# Designing a minibinder for a basic patch on a HAD family hydrolase

A lone tyrosine, set in a loop, is the only aromatic residue in a site otherwise rich in lysine and arginine. The site belongs to a HAD family hydrolase from Cyanophyceae, possibly one domain of a larger protein, and the partner is an 87-residue minibinder. All structures and binding effects here are predicted by computation, not measured in a laboratory.

Target sequence: MAEHEFYPGVIDRLRSILSSSTDFFIISTKEGRFIKQLLQKQGIELKDEQVYGKESKRPKPQILSELKQTYGETASIWFVEDRLKTLQAVEKQETLANVELFLADWGYNTESERREKSDRIHLLSLAQFIQNFSNWI

Starting binder: QRRIPVREVYVEERDGPDGELIPMLDFVDEDGDVLFEQNISNADEWTEDDFAQAASYLESFTGDAALAQRLLAEMRALLAAYRRRLQ

Predicted starting complex, target first:
Amino acid sequence: MAEHEFYPGVIDRLRSILSSSTDFFIISTKEGRFIKQLLQKQGIELKDEQVYGKESKRPKPQILSELKQTYGETASIWFVEDRLKTLQAVEKQETLANVELFLADWGYNTESERREKSDRIHLLSLAQFIQNFSNWI
Amino acid sequence: QRRIPVREVYVEERDGPDGELIPMLDFVDEDGDVLFEQNISNADEWTEDDFAQAASYLESFTGDAALAQRLLAEMRALLAAYRRRLQ
Repeated sequence: MAEHEFYPGVIDRLRSILSSSTDFFIISTKEGRFIKQLLQKQGIELKDEQVYGKESKRPKPQILSELKQTYGETASIWFVEDRLKTLQAVEKQETLANVELFLADWGYNTESERREKSDRIHLLSLAQFIQNFSNWI
Repeated sequence: QRRIPVREVYVEERDGPDGELIPMLDFVDEDGDVLFEQNISNADEWTEDDFAQAASYLESFTGDAALAQRLLAEMRALLAAYRRRLQ
């Protein structure tokens, strides 16, 4: 299994989020077991219900819909994603209209995509990610 | 409530976060825009329960049971074809 490096500040930010009242989830194209193992090496323990890997066999918009049903219509759900097409797919779903959408500018996207995204999608820098949520919007 | 009809389903390989190719099953609208995509890199691990879950989501998403069943049939065929490509 290959070694992975996290961007500076990300692990400390995750620890801060996990110690807060915010519920945190990871949705990944990798096996959830692998994601938990990577974070465990950094001293972060996630529960099985916090990680949706490829074994979930559910598209990301379906997972978001399920989380919305679990936490209720008034829950504040913020979705951070590095692939613009994924955010655009969520954007097309009226039942997810209240989900806040963030394009991670340090991820898999181009400068052209970052310029051309709809106004519904917030651009999120790594510097913002490692700061309090109040600085994200 | 307005529903966006799913027009077609096809397999796309895309770059993953570690540079790997990830086979995705894309469900697109009538304009060709992706509505959602399903990772099928573990297609050989899909059970009937997994397909039942997918069918339930397709029915909820489309609001049309007949369309959902047609899309499920296409999904099964595409996953089977993908498994054969890997052999």

Each trial makes one or more substitutions in the current lead, meaning the best binder so far, and is judged against it.

## Loops near target Lys92 and Tyr108

Trial 1, D33L, is predicted to bind much worse. The binder's loop residue Asp33 rests against target Lys92 and forms a salt bridge with it. Leucine has no charge to offer and only grazes the lysine, and the binder shifts position. Losing the charge pair is the likely cost, so Asp33 stays.

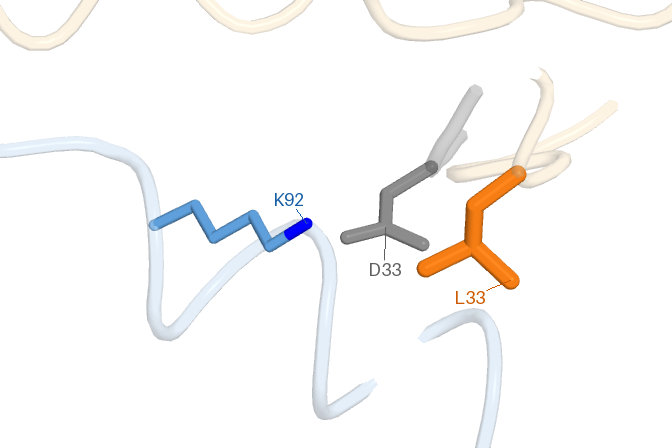
D33L beside target Lys92, with the old side chain in gray, the new one in orange and target residues in blue. These views use one predicted model apiece and draw its polar contacts as dashes; the description keeps to bonds found in a majority of the models.

In trial 2, P17G, predicted affinity rises. Pro17, in a binder loop, has no lasting target contact, while glycine just brushes target Tyr108. The binder shifts, and its Glu20 loses a salt bridge to target Lys30. A more flexible loop may settle better, though the contacts do not explain the gain. This variant becomes the current lead.

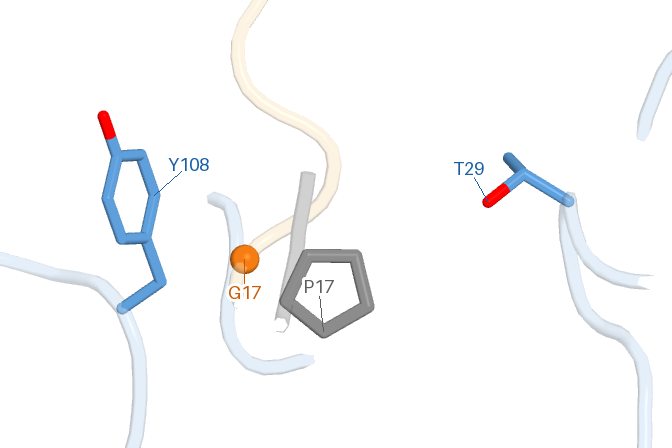
P17G with target Thr29 and Tyr108.

## The third strand and its surroundings

Trial 3, N39D, is computed to be strongly unfavorable. Asn39, on the binder's third strand, hydrogen bonds to the backbone of target Thr29. Aspartate lacks the amide donor and only skims target Thr29 and Lys54. Binder Gln53 also loses its hydrogen bond to target Gln62. In this background the amide seems to matter, and it is kept.

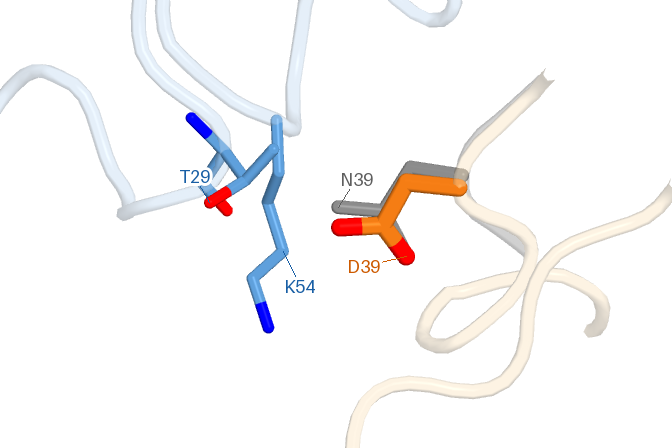
N39D with target Thr29 and Lys54.

Trial 4, N39E, is also predicted to bind much worse. Glutamate likewise cannot donate a hydrogen bond to the target's Thr29 backbone, and it is longer. No reliable binding arrangement emerges, so the cause is uncertain and the current lead stands.

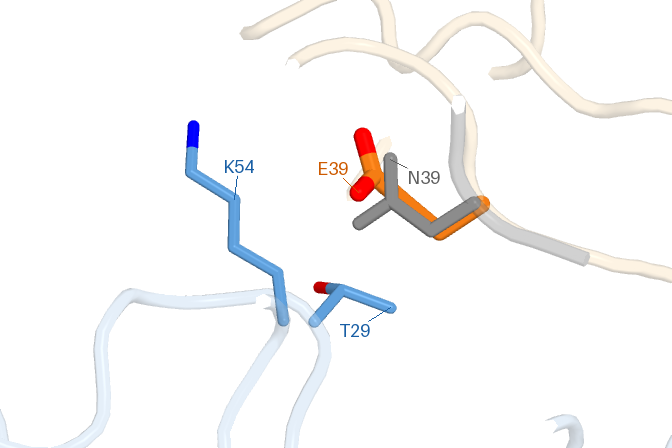
N39E with target Thr29 and Lys54.

With F36I in trial 5, predicted affinity falls. Phe36, on the same strand, lies across target Pro59 and Pro61, but the shorter, branched isoleucine reaches only Pro59. Binder Leu35 loses its backbone hydrogen bond to target Gln93, although binder Glu37 gains one to target Thr86. Poorer coverage of the nonpolar proline rings probably hurts, and Phe36 remains.

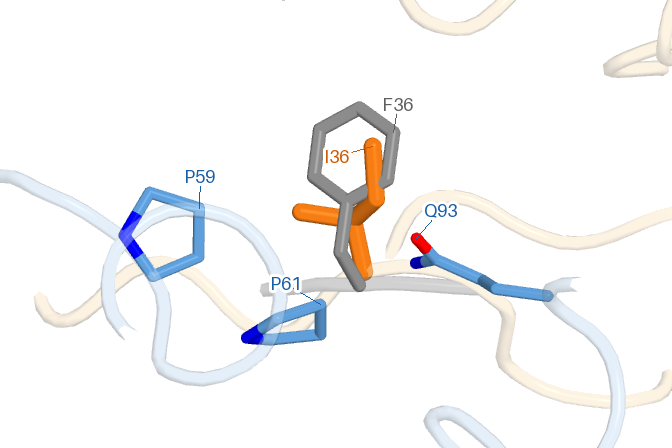
F36I with target Pro59, Pro61 and Gln93.

Trial 6 combines D29G, Q53F and Y57I, and is computed to be very unfavorable. In the current lead, binder Asp29 pairs with target Lys92. On the binder's helix, Gln53 hydrogen bonds to target Gln62 and the Lys57 backbone, while Tyr57 leans against Gln62. The replacements remove all these polar side chains, but the variant cannot be placed with confidence and no one substitution can be blamed. It is dropped.

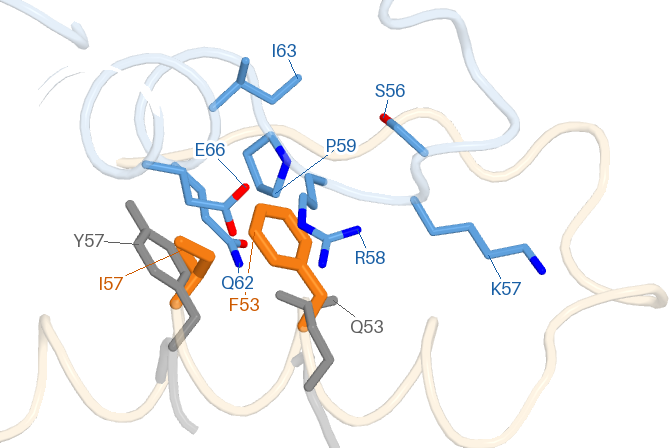
Q53F and Y57I laid onto the earlier design's pose, near target Lys57, Arg58 and Gln62.

Trial 7, D15N with F36G, is predicted to bind far worse. The binder's loop residue Asp15 hydrogen bonds to target Tyr108, whereas asparagine makes no lasting contact. Glycine leaves the target prolines almost uncovered, and binder Leu35 again loses its bond to target Gln93. That fits the isoleucine result, but both substitutions may contribute, and neither is kept.

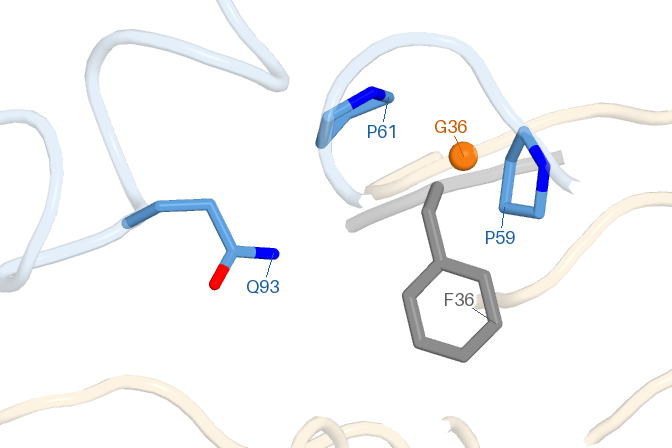
F36G with target Pro59, Pro61 and Gln93.

Predicted affinity falls sharply in trial 8, which brings together L35I, E37H and Q53E. On the binder's third strand, Leu35 contacts target Lys92 and Gln93, and Glu37 forms a salt bridge with target Arg83. Histidine gives up that negative charge, while glutamate at position 53 cannot donate a hydrogen bond to the target's backbone. Without a dependable model of the complex these remain guesses, and the set is discarded.

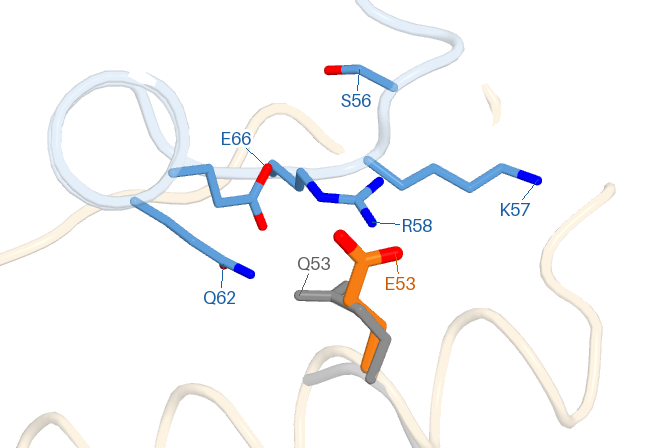
Q53E laid onto the earlier design's pose, near target Lys57, Arg58 and Gln62.

Trial 9, with D29Q, E45P and D50Y, is computed to be strongly unfavorable. Target Lys57 is normally held by a salt bridge from helix residue Asp50 and a hydrogen bond from the backbone of loop residue Glu45. Tyrosine removes the charge, proline constrains the loop, and glutamine gives up the charge that Asp29 offers target Lys92. Any of these could matter, as no trustworthy pose results. The current lead is unchanged.

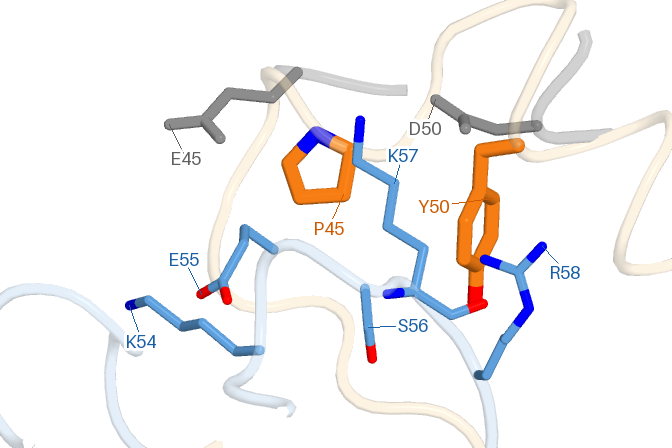
E45P and D50Y laid onto the earlier design's pose, near target Lys54, Lys57 and Arg58.

Trial 10 pairs E37I with E45W and is predicted to bind much worse. Isoleucine cannot form a salt bridge with target Arg83. Tryptophan removes a like-charge pairing with target Glu31, but adds bulk to the loop holding target Lys57. The binder's placement is again uncertain, so the effects cannot be separated, and both are rejected.

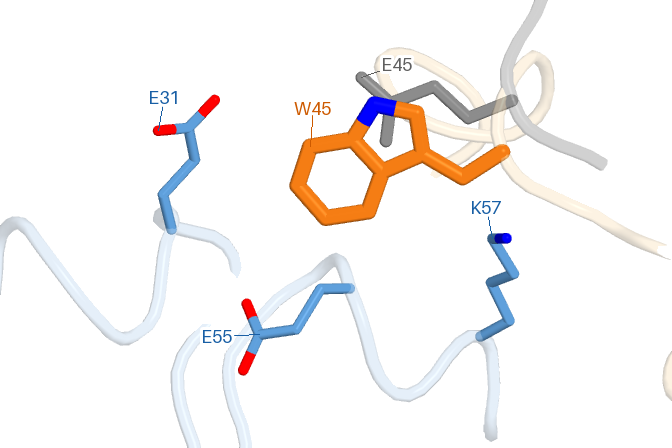
E45W laid onto the earlier design's pose, near target Glu31, Glu55 and Lys57.

## The Arg83 region and the proline patch

Trial 11 makes E8V, R14P and N39D, and predicted affinity rises. The binder's loop residue Arg14 sits against target Arg83, positive beside positive. Proline removes that repulsion and nestles against target Tyr108. Binder Glu13 gains a salt bridge to target Lys85, and Asp15 replaces Asp18 as the binder's partner for target Lys30. Position 8, on the first strand, has no lasting contact either way, and Asp39 still only skims the target.

Relief of the repulsion is a plausible explanation, though no trial tests R14P alone. N39D was very unfavorable by itself, so its effect apparently depends on context or is outweighed here. All three substitutions enter the current lead.

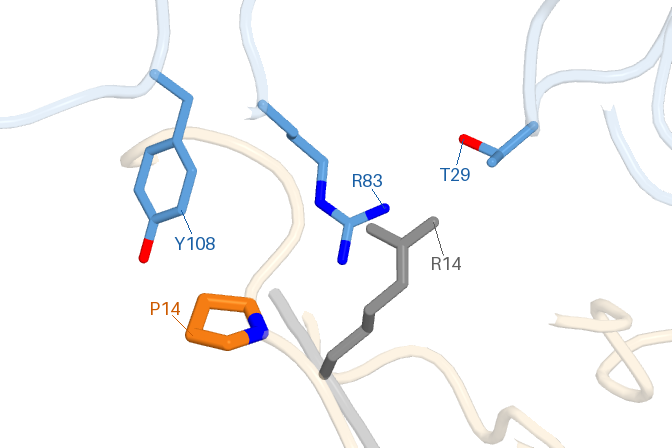
R14P with target Thr29, Arg83 and Tyr108.

Trial 12, F36Y, is computed to be unfavorable. Tyrosine still covers target Pro59 and Pro61, but binder Gln38 loses contact with target Lys57, and binder Gln53 loses its bond to target Gln62. Covering both prolines is evidently not enough, and the added hydroxyl may suit this nonpolar spot poorly. Phenylalanine stays.

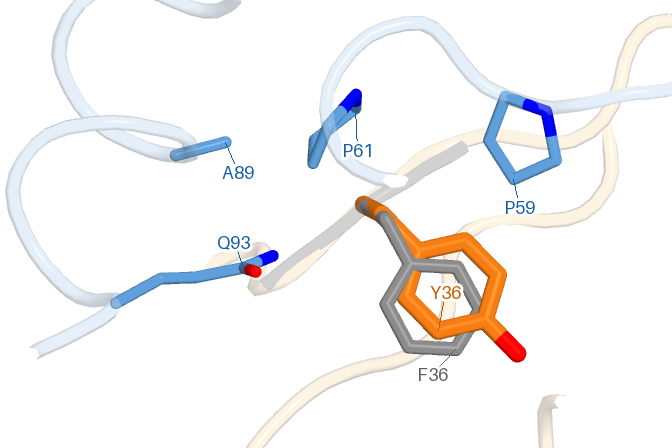
F36Y with target Pro59, Pro61, Ala89 and Gln93.

In trial 13, F36M with Q38L, predicted affinity is essentially unchanged. Methionine reaches both target prolines, and Leu38 lies along target Lys57 and Arg58, where glutamine touched Lys57 and Pro59. A long, flexible nonpolar side chain can apparently stand in for the ring, at least alongside Leu38. The pair is not adopted.

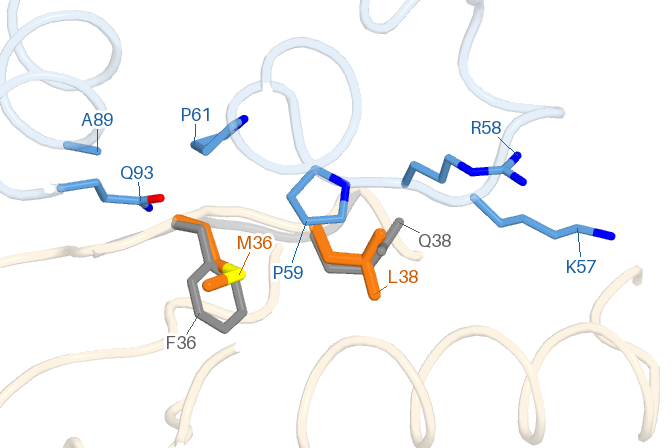
F36M and Q38L with target Lys57, Arg58, Pro59 and Pro61.

## The first two strands and the helix

Trial 14, E13G, is computed to be neutral. Glu13, on the first strand, forms salt bridges with target Arg83 and Lys85, and glycine loses them. Nearby, binder Asp15 gains a hydrogen bond to target Thr29, and the backbone of binder Gly17 gains one to target Asp82. These may offset the loss. The current lead keeps Glu13.

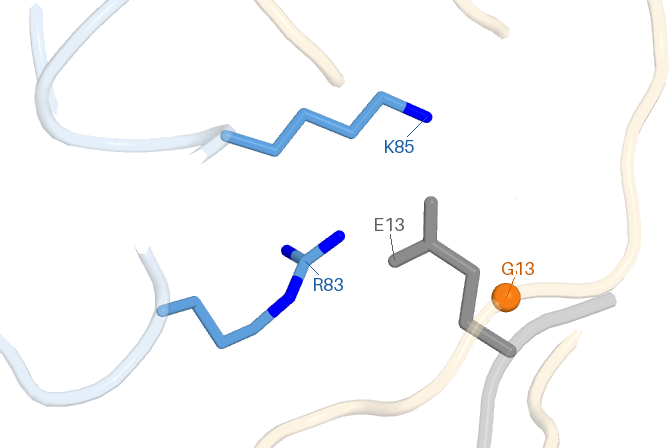
E13G with target Arg83 and Lys85.

Trial 15, I22V, is predicted to bind about as well as the current lead. Neither side chain at this second-strand position stays in contact with the target, which probably explains why removing a methyl group matters so little. Binder Asp15 gains a hydrogen bond to target Thr29, but the substitution is not carried forward.

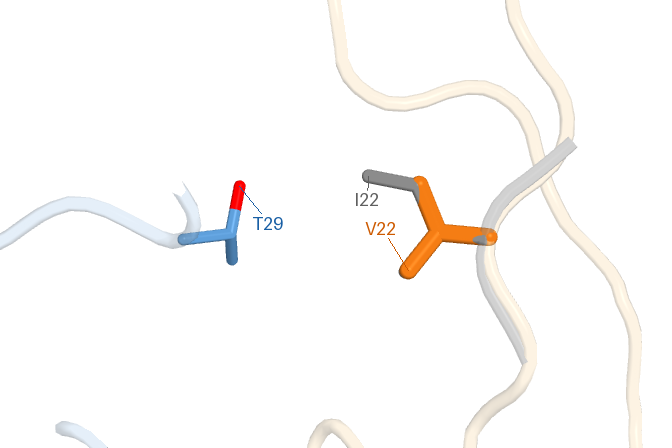
I22V near target Thr29.

Predicted affinity holds level in trial 16, M24F with A54F. Neither original residue has a lasting target contact. Phe24, on the second strand, reaches target Thr29 and Arg83, and Phe54, on the helix, meets target Pro59. However, binder Asp15 loses its salt bridge to target Lys30, and binder Gln53 its bond to the target's Lys57 backbone. Gains and losses may cancel, and the current lead stands.

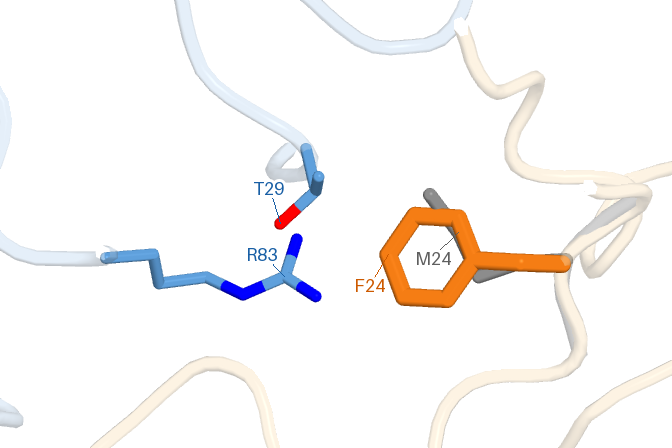
M24F with target Thr29 and Arg83.

Trial 17, V9T with M24F, is predicted to bind better. Phe24 again lies against target Arg83, and an aromatic ring is a good chemical partner for arginine. Position 9, on the first strand, makes no lasting contact as valine or threonine. Binder Asp18 takes over target Lys30 from Asp15, which hydrogen bonds to target Thr29. M24F is never tested alone and brought no gain with A54F, so credit goes to the pair, which joins the current lead.

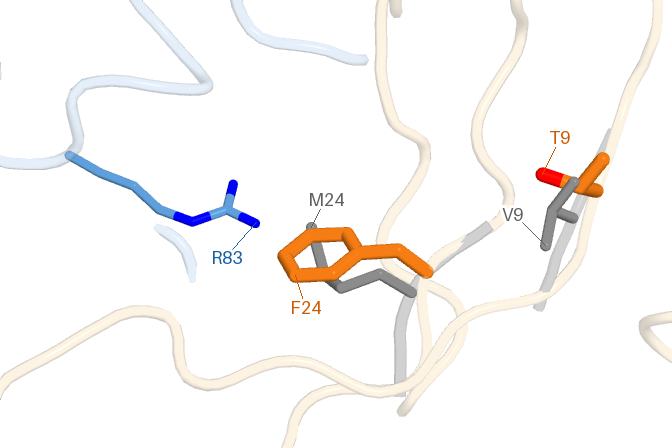
M24F and V9T, shown with target Arg83.

Trial 18, Q53E with F61L on the helix, is computed to be neutral. Glu53 keeps the hydrogen bond to target Gln62, but loses contact with target Lys57 and Arg58 and sits near the like charge of target Glu66. Leucine touches target Gln93 as phenylalanine did. New contacts, including a salt bridge from binder Glu20 to target Lys30, may compensate. Neither substitution is kept.

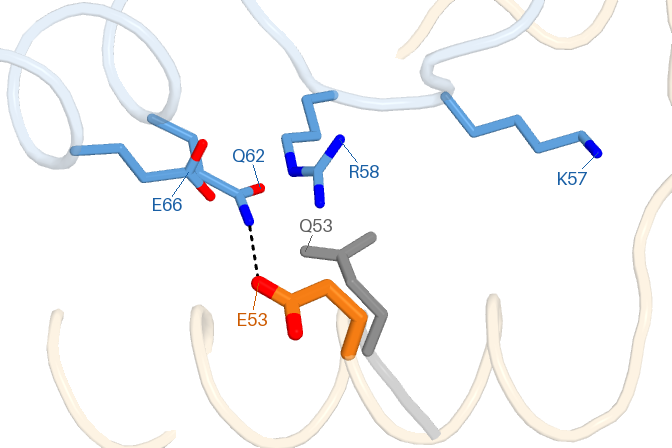
Q53E with target Lys57, Arg58, Gln62 and Glu66.

In trial 19, with E13I, G16N and Q53S, predicted affinity falls. Ile13 touches target Arg83 but forms no salt bridges. In the loop, Asn16 hydrogen bonds to target Asp82, where glycine only brushed target Tyr108. The short Ser53 loses glutamine's contacts, while binder Phe24 parts from target Arg83 and binder Asp26 from target Lys85. Since E13G was neutral, the lost charge at position 13 is unlikely to be the whole explanation. The variant is set aside.

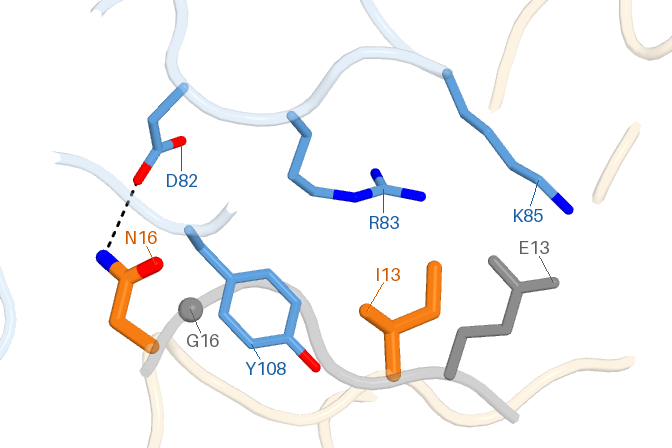
E13I and G16N with target Asp82, Arg83, Lys85 and Tyr108.

## What the site asks of a binder

The best design is the one from trial 17, carrying E8V, V9T, R14P, P17G, M24F and N39D. It is predicted to bind far better than the starting binder, with a confidently modelled interface.

Final binder: QRRIPVRVTYVEEPDGGDGELIPFLDFVDEDGDVLFEQDISNADEWTEDDFAQAASYLESFTGDAALAQRLLAEMRALLAAYRRRLQ

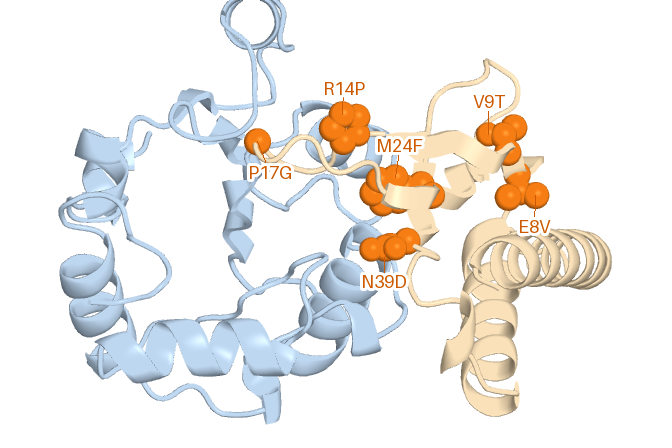
The final complex, with the target in pale blue, the binder in pale orange and side chains that differ from the start as orange spheres.

The predictions favor acidic binder residues facing the target's positive charges. Asp33 at target Lys92 has the most direct support. Glu37 at target Arg83 and Lys85, and Asp50 at target Lys57, also look worth keeping, although they were only changed in combinations. Glu13 is more dispensable.

Over target Pro59 and Pro61, the predictions favor a nonpolar residue at binder position 36 that spans both rings: phenylalanine, or possibly methionine. Gln53 suits the polar surface around target Gln62, though glutamate is tolerated alongside Leu61. The best design also has glycine at position 17, proline at 14 against target Tyr108, and phenylalanine at 24 against target Arg83, the last two supported only in combination.

The predictions argue against a positive charge beside target Arg83, a short or hydroxyl-bearing residue over the prolines, and stripping several polar contacts at once. An acid at binder position 39 is also best avoided as a lone change, since aspartate is tolerated there only when introduced with E8V and R14P.